# Substitutions in a minibinder against RlpA

The target was the endolytic peptidoglycan transglycosylase RlpA from Bradyrhizobium, possibly a single domain of it.

Target sequence: MKTAATSAAILLFASCAANAESGLASYYRGIGRNGEMTCAHRHRAFGTMLTVSYRGRSIRCRVNDRGPFIRGRIIDVSTTAARALGILQHGVAHVVIQ

Starting minibinder: ESLEERIERLLRAVERLAERVGADGPYDEEYYYDEEGMSPEEQRRLGVRILRASVRALRRAFNRPGRSPEEEAEIAAKVEKYAEALRELLRMR

Modelled complex:
């Protein structure tokens, strides 16, 4: 009955959380064209859309590059994405990607 | 210095680092790497392998005939990014 619908919603949220990856993000000028939101990831296939979240803000970026190459950093984002996330002032920030 | 010369210099530098840290062997881009299960040294070597492969891919992209100005600008931006990554990798041991 109505209880089953609530249980399904909980399972869907749990599935989304299971794909989350967290770590340090940085940004680079010149990656991403004409204000495009792009990102670099070590392994995700080019063309993948990732959601990057920082302190209650989120953006979506298209993977178009490899890196970052330093342990502990999980993603580089375009300057446009960094501005929208509010991380330009910090250089490096702890984010969640999914 | 031309973009080609910058790419070749970057490639030589990353090849030297890869040889020094034992990261100059084959790298399979399709292979899954469980980075959280690796030691810090293994993670550094993986980062060097990925950077080496990325610089080699960048040289291939530069050598393709018919590059647009937009493609060349992206190559130049990646050269700067990869050079910074190389400097960071050199500092971390």
């Amino acid at each position: 009955m109505k209880t089953a619908a609530t249980s399904a919603a909980i399972l869907l949220f749990a599935s989304c959380a299971a794909n989350a990856e967290s770590g340090l993000a940085s940004y680079y000028r010149g990656i991403g064209r004409n204000g495009e939101m792009t990102c670099a990831h070590r392994h995700r296939a080019f063309g993948t859309m990732l959601t990057v979240s920082y302190r209650g803000r989120s953006i979506r970026c298209r993977v178009n590059d490899r890196g970052p190459f330093i342990r502990g950093r999980i993603i580089d984002v375009s300057t446009t994405a960094a501005r929208a996330l509010g991380i330009l002032q910090h250089g490096v920030a702890h984010v969640v990607i999914q | 210095e031309s973009l080609e010369e910058r790419i070749e210099r970057l490639l030589r530098a990353v090849e030297r680092l890869a040889e020094r840290v034992g990261a100059d062997g084959p790298y399979d881009e399709e292979y899954y790497y469980d980075e959280e299960g690796m030691s810090p040294e293994e993670q550094r070597r993986l980062g060097v392998r990925i950077l080496r492969a990325s610089v080699r891919a960048l040289r291939r992209a530069f050598n393709r005939p018919g590059r647009s100005p937009e493609e060349e600008a992206e190559i130049a931006a990646k050269v700067e990014k990869y050079a910074e990554a190389l400097r960071e990798l050199l500092r971390m041991r």

All structures and binding changes below were predicted by a computational model, not measured.

## Round 1: Y33W and I50D

The binder's loop residue Y33 lay against target H43, while I50, in its second helix, packed on target R42 and F69. With Y33W and I50D together, computed binding stayed about level, and the starting design remained the incumbent, or best so far.

W33 only grazed target R71, D50 kept the F69 contact, and binder E35 lost its salt bridge to target R42. The contacts do not explain why these losses cost so little.

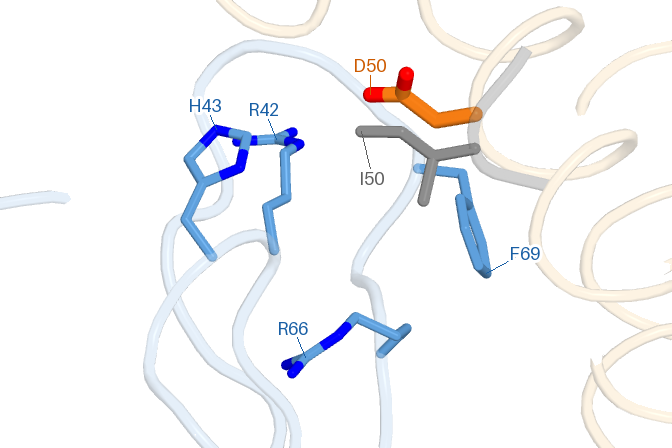
I50D near target R42, H43, R66 and F69, with the old side chain gray, the new one orange and target residues blue. In every panel, a dashed line is a polar contact in that particular model; only those that persist from model to model count as bonds in the text.

## Round 2: K78Y

K78, in the binder's third helix, packed against target D65 and formed a salt bridge with it. K78Y came out far behind in the prediction and was discarded.

The variant had no reliable binding pose. A rigid, neutral ring probably cannot replace a flexible side chain that brings a positive charge to an aspartate.

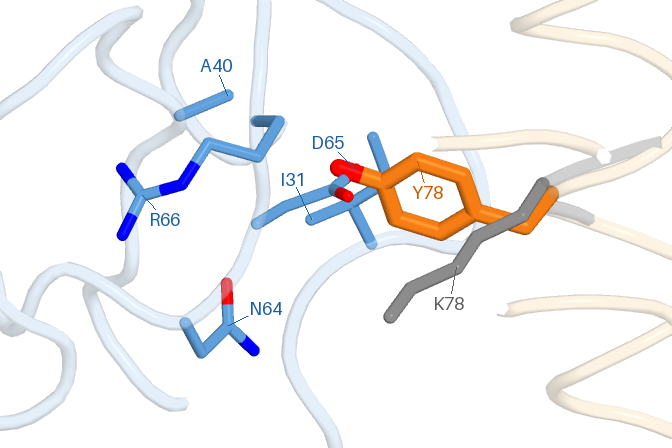
K78Y laid onto the incumbent's pose, near target I31, N64 and D65.

## Round 3: S54E

The small S54 of binder helix 2 rested on target F69. Computed binding fell steeply with S54E, so serine stayed.

The model could not place this binder with confidence. Glutamate may be too long for the space, and its charge could be unwelcome near target D65.

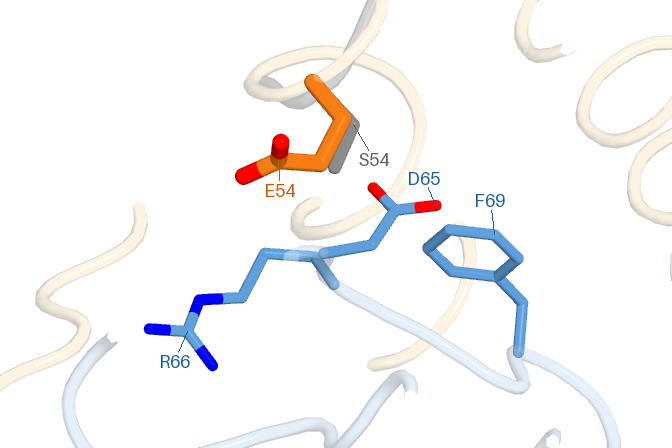
S54E overlaid on the incumbent's pose, with target D65, R66 and F69.

## Round 4: E35L

From the binder's loop, E35 made a salt bridge to target R42 and a hydrogen bond to H43. E35L finished far behind the incumbent in the prediction.

No dependable pose emerged. Leucine can form neither bond, which suggests that this polar patch favors a carboxylate.

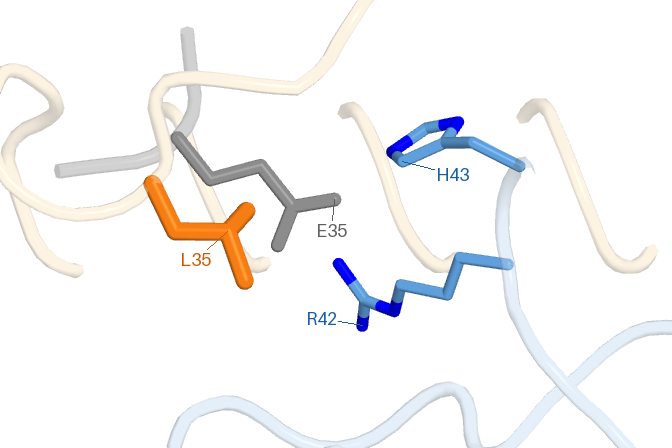
E35L placed on the incumbent's pose, beside target R42 and H43.

## Round 5: K78M and M92S

This round paired K78M and M92S in binder helix 3, where K78 bridged to target D65 and M92 packed on target I70. Computed binding went down sharply, and neither was kept.

The pose was again uncertain. One substitution removed a charge and the other a hydrophobic contact, so this round alone could not divide the blame.

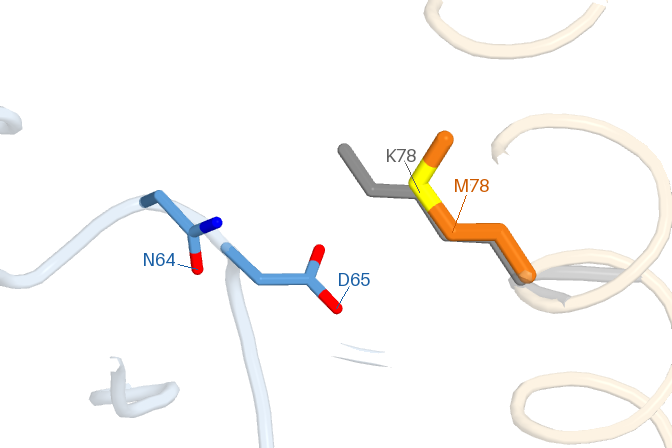
K78M superimposed on the incumbent's pose, with target N64 and D65.

## Round 6: P40D

P40, in binder helix 2, sat against target R71. P40D left computed binding essentially unchanged, and the incumbent stood.

D40 formed a salt bridge with R71. Exposed ion pairs often add little because water already satisfies both charges, so this may have been an even trade for proline's packing.

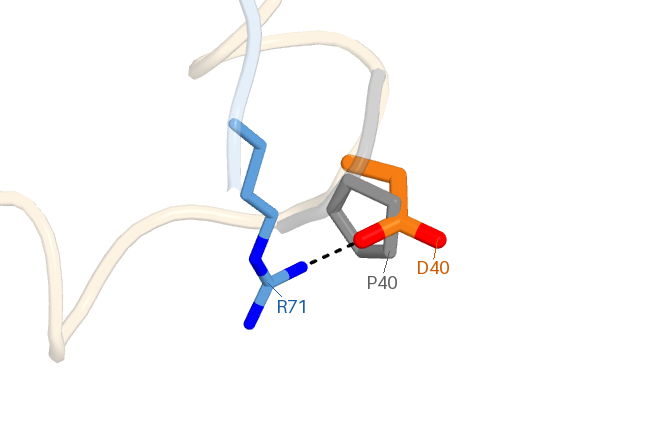
P40D next to target R71.

## Round 7: K81L

K81 of binder helix 3 packed on target Y28, formed salt bridges with D65 and D76, and hydrogen-bonded to the backbone of R66. The prediction put K81L far behind, and it was dropped.

There was no trustworthy pose. Leucine lacks both the reach and the ammonium group of lysine, so it probably gave up all of those polar links at once.

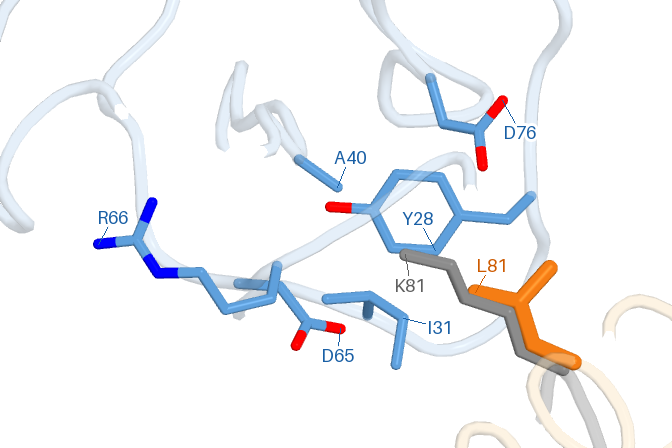
K81L with target Y28, D65, R66 and D76.

## Round 8: I50T and E84R

Binder I50 touched target R42 and F69, whereas E84 in helix 3 had no consistent partner on the target. The combination of I50T and E84R came out behind in the prediction and was set aside.

T50 kept both contacts and R84 made no steady ones, but binder P40 came away from target R71. A polar hydroxyl beside F69 or the charge reversal at 84 could have been responsible.

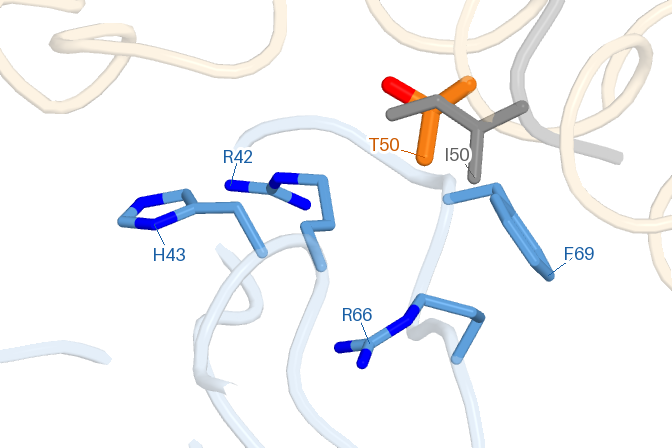
I50T among target R42, H43, R66 and F69.

## Round 9: G25E

G25, in the binder's loop, made no lasting contact with the target. Computed binding went up with G25E, which became the incumbent.

E25 had no steady contact either, but binder Y27 gained a hydrogen bond to the backbone of target R42, and binder I50 now reached target R66. The effect was presumably indirect: replacing a flexible glycine may have steadied the loop in a useful shape.

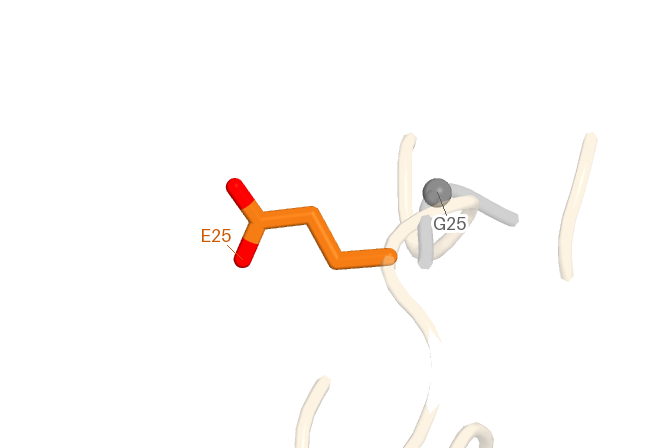
G25E, with no target residue close enough to be drawn.

## Round 10: L51M and S54Q

In binder helix 2, L51 packed on target F69, and S54 now only brushed R66 and F69. L51M with S54Q lowered computed binding, leaving the incumbent in place.

M51 still met F69 and Q54 packed on R66. However, binder A77 lost target G30, and binder K81 lost its hydrogen bond to the R66 backbone. Extra length at 54 may have disturbed helix 3, though methionine's part cannot be separated.

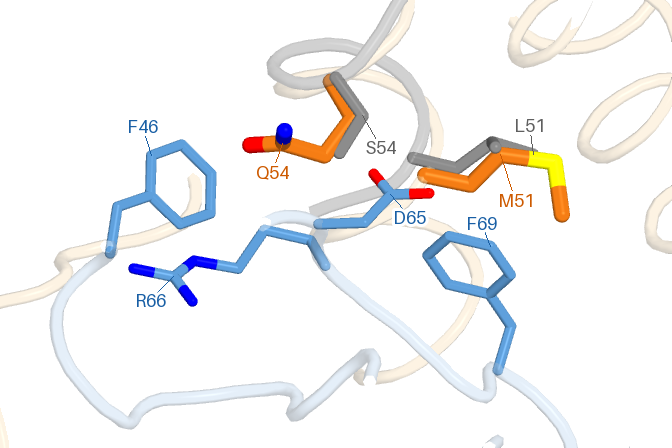
L51M and S54Q near target F46, D65, R66 and F69.

## Round 11: I50V and F62L

Binder I50 now lay against target R42, R66 and F69, while F62, also in helix 2, had no regular target contact. I50V and F62L together came out far ahead in the prediction, and both were carried forward.

V50 kept R42 and F69, and L62 stayed out of the interface. Binder L46 gained packing on target H43, as did binder S54 on target R66, while binder A77 and Y82 lost packing on target G30 and D65, respectively. The helix may have settled more comfortably, but these exchanges hardly explain so large a gain, and neither substitution can be credited alone.

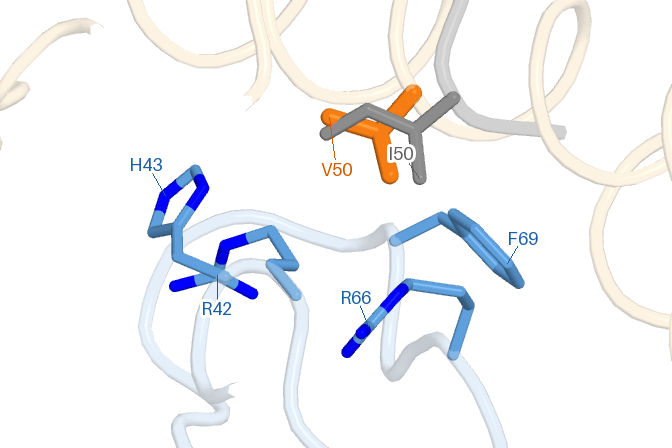
I50V beside target R42, H43, R66 and F69.

## Round 12: E35H

Binder E35 still held target R42 by a salt bridge and H43 by a hydrogen bond. With E35H, computed binding dropped a long way, so glutamate was retained.

H35 merely skimmed target E21, R42 and I74, and binder Y27, Y33 and L46 each lost an interaction with target H43. Together with the leucine result, this suggested that the carboxylate helps position the whole loop.

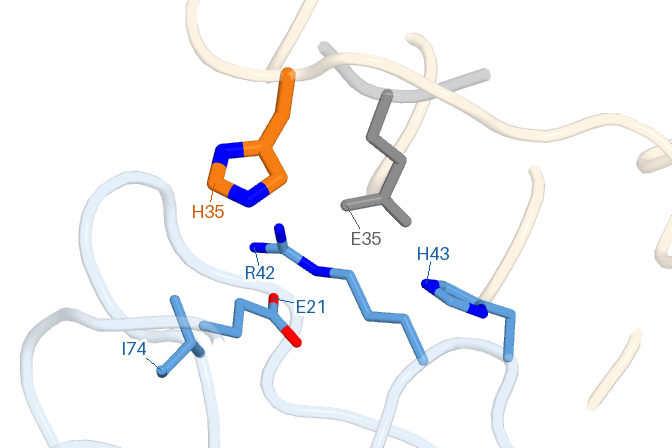
E35H with target E21, R42, H43 and I74.

## Round 13: G47F

G47 of binder helix 2, lacking a side chain, made only glancing contact with target F69. G47F came out ahead in the prediction and took over as incumbent.

The new ring packed on target R42, F69, I70 and R71, and binder M92 also reached R71. Filling this space with an aromatic group apparently outweighed three losses: binder V50 on target R42, binder L89 on target I70, and a salt bridge from binder E88 to target R73.

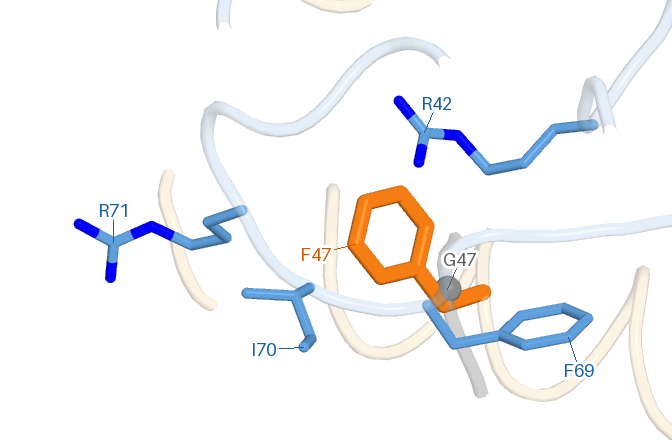
G47F among target R42, F69, I70 and R71.

## Round 14: K78E

By now, binder K78 packed on target I31 and D65 and hydrogen-bonded to the backbone of N64. K78E sent computed binding far down and was rejected.

No convincing pose was found. Glutamate cannot donate that hydrogen bond, and it would be expected to repel D65.

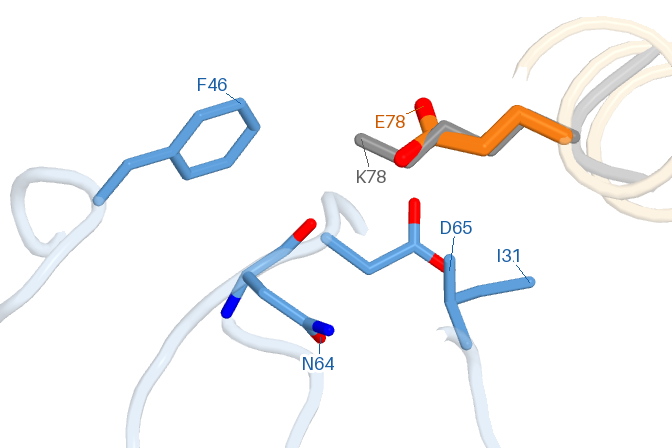
K78E laid onto the incumbent's pose, near target I31, N64 and D65.

## Round 15: Y27S and A85V

The binder's Y27 hydrogen-bonded to the backbone of target R42 and to H43, on which it also packed. A85, in helix 3, sat on target F69. Y27S plus A85V fell behind in the prediction, and neither was adopted.

S27 made no stable contact, V85 stayed on F69, and the binder shifted. Its Y82 gained a hydrogen bond to the target's R66 backbone, but its E35 lost the one to H43, and its P40 and F47 left target R71. Either the missing tyrosine or the bulkier valine could have caused the movement.

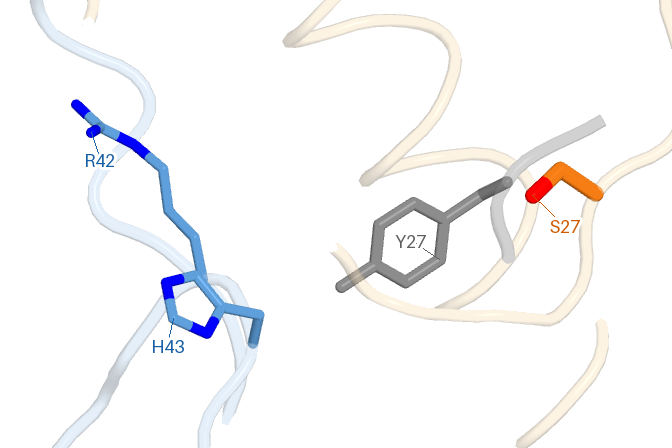
Y27S near target R42 and H43.

## Round 16: K78M

K78M was next tried alone, replacing the binder lysine that touched target I31, D65 and the N64 backbone. It ended far behind in the prediction, so lysine remained.

M78 kept only the packing on D65, the pose moved, and binder M92 lost target R71. Because methionine roughly mimics lysine's shape, the charged, hydrogen-bonding tip was probably what mattered, consistent with the tyrosine and glutamate results.

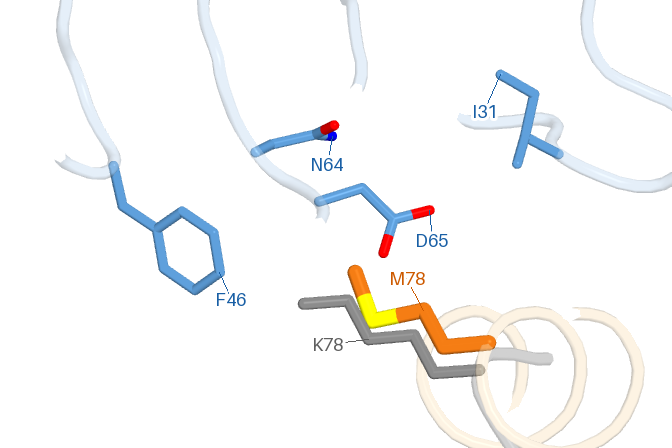
K78M with target I31, F46, N64 and D65.

## Round 17: E74W

E74, in binder helix 3, leaned on target I31. Computed binding went down heavily with E74W, and the incumbent held.

W74 made only marginal contact with I31 and N64, although binder V50 picked up target R66. The large ring may have found no pocket here, but the contacts do not account for the size of the drop.

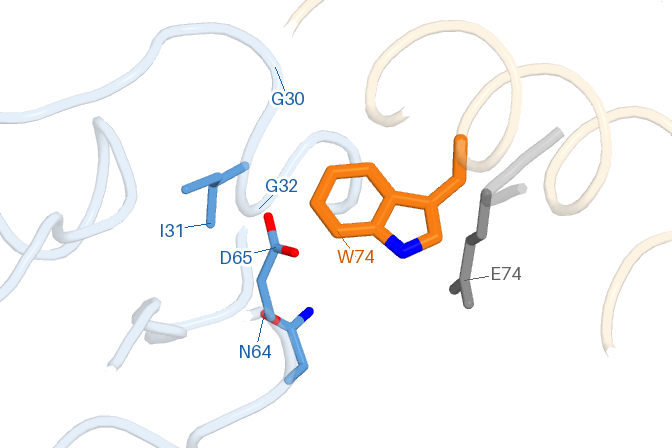
E74W near target G30, I31, G32 and N64.

## Round 18: F47D

Binder F47 was nestled against target R42, F69, I70 and R71. In the prediction, F47D trailed by a wide margin and was not kept.

The binder could no longer be positioned reliably. Despite the two nearby arginines, this site seems to favor a broad nonpolar surface, and a charge against F69 and I70 is probably costly.

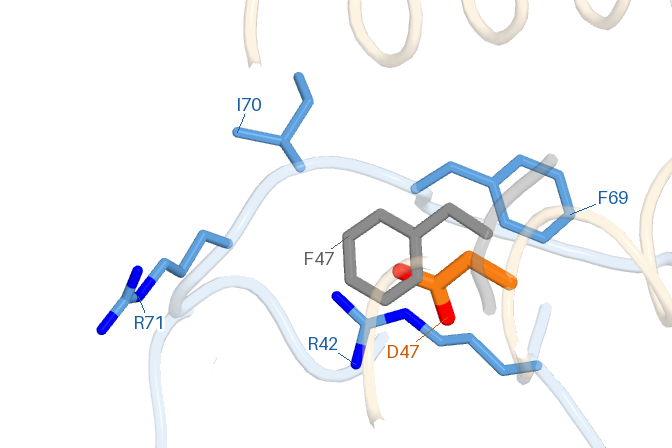
F47D beside target R42, F69, I70 and R71.

## Round 19: S54W

Binder S54 packed on target R66. S54W came out far behind in the prediction, leaving serine in place.

W54 packed on target F46, D65 and R66 and hydrogen-bonded to D65, so added contacts did not ensure better computed binding. Glutamate and glutamine had also appeared in variants that fell behind, suggesting that this position has little room.

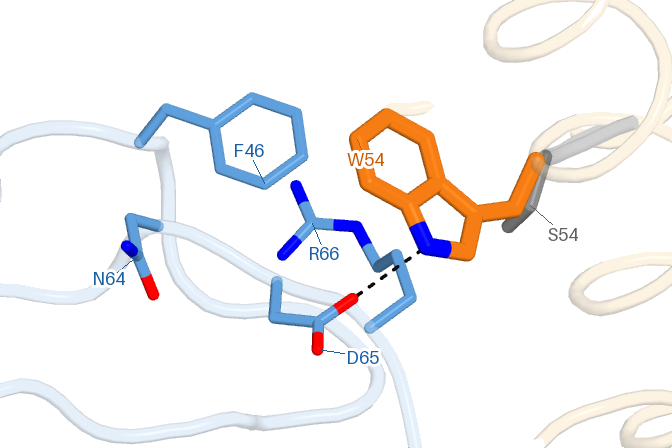
S54W among target F46, N64, D65 and R66.

## The final design

The best design, from round 13, carried G25E, G47F, I50V and F62L. It came out far ahead of the start in the prediction, with a confidently modelled interface.

Final sequence: ESLEERIERLLRAVERLAERVGADEPYDEEYYYDEEGMSPEEQRRLFVRVLRASVRALRRALNRPGRSPEEEAEIAAKVEKYAEALRELLRMR

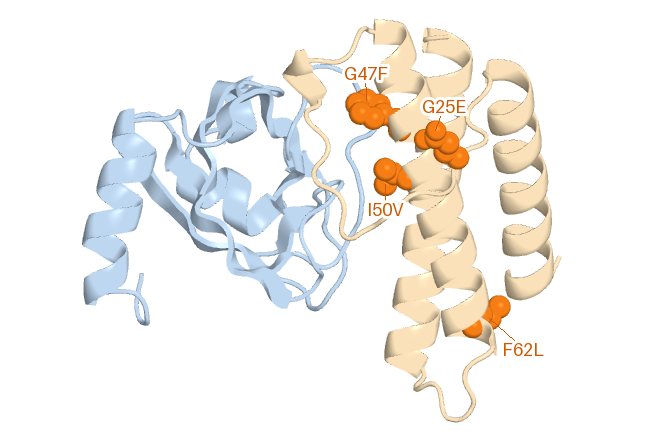
The final complex, with the target pale blue, the binder pale orange and side chains that differ from the start as orange spheres.

## What this target wants from a binder

Around target D65, the predictions favor lysines at binder positions 78 and 81, which also hydrogen-bond to the target backbone. Every replacement tried at either position lowered computed binding greatly. At target R42 and H43, they favor glutamate at binder position 35, supported by Y27 in the same loop.

Around target F69, they favor nonpolar packing, with an aromatic ring at binder position 47 and V50, L51, A85 and L89 alongside. Position 54 appears to need a small side chain. Outside the interface, they favor E25, and L62 in combination with V50.

The predictions argue against removing the charges at binder positions 35, 78 and 81, placing an acid at 47 or 54, or putting tryptophan at 54 or 74. An added salt bridge to target R71 brought no computed advantage.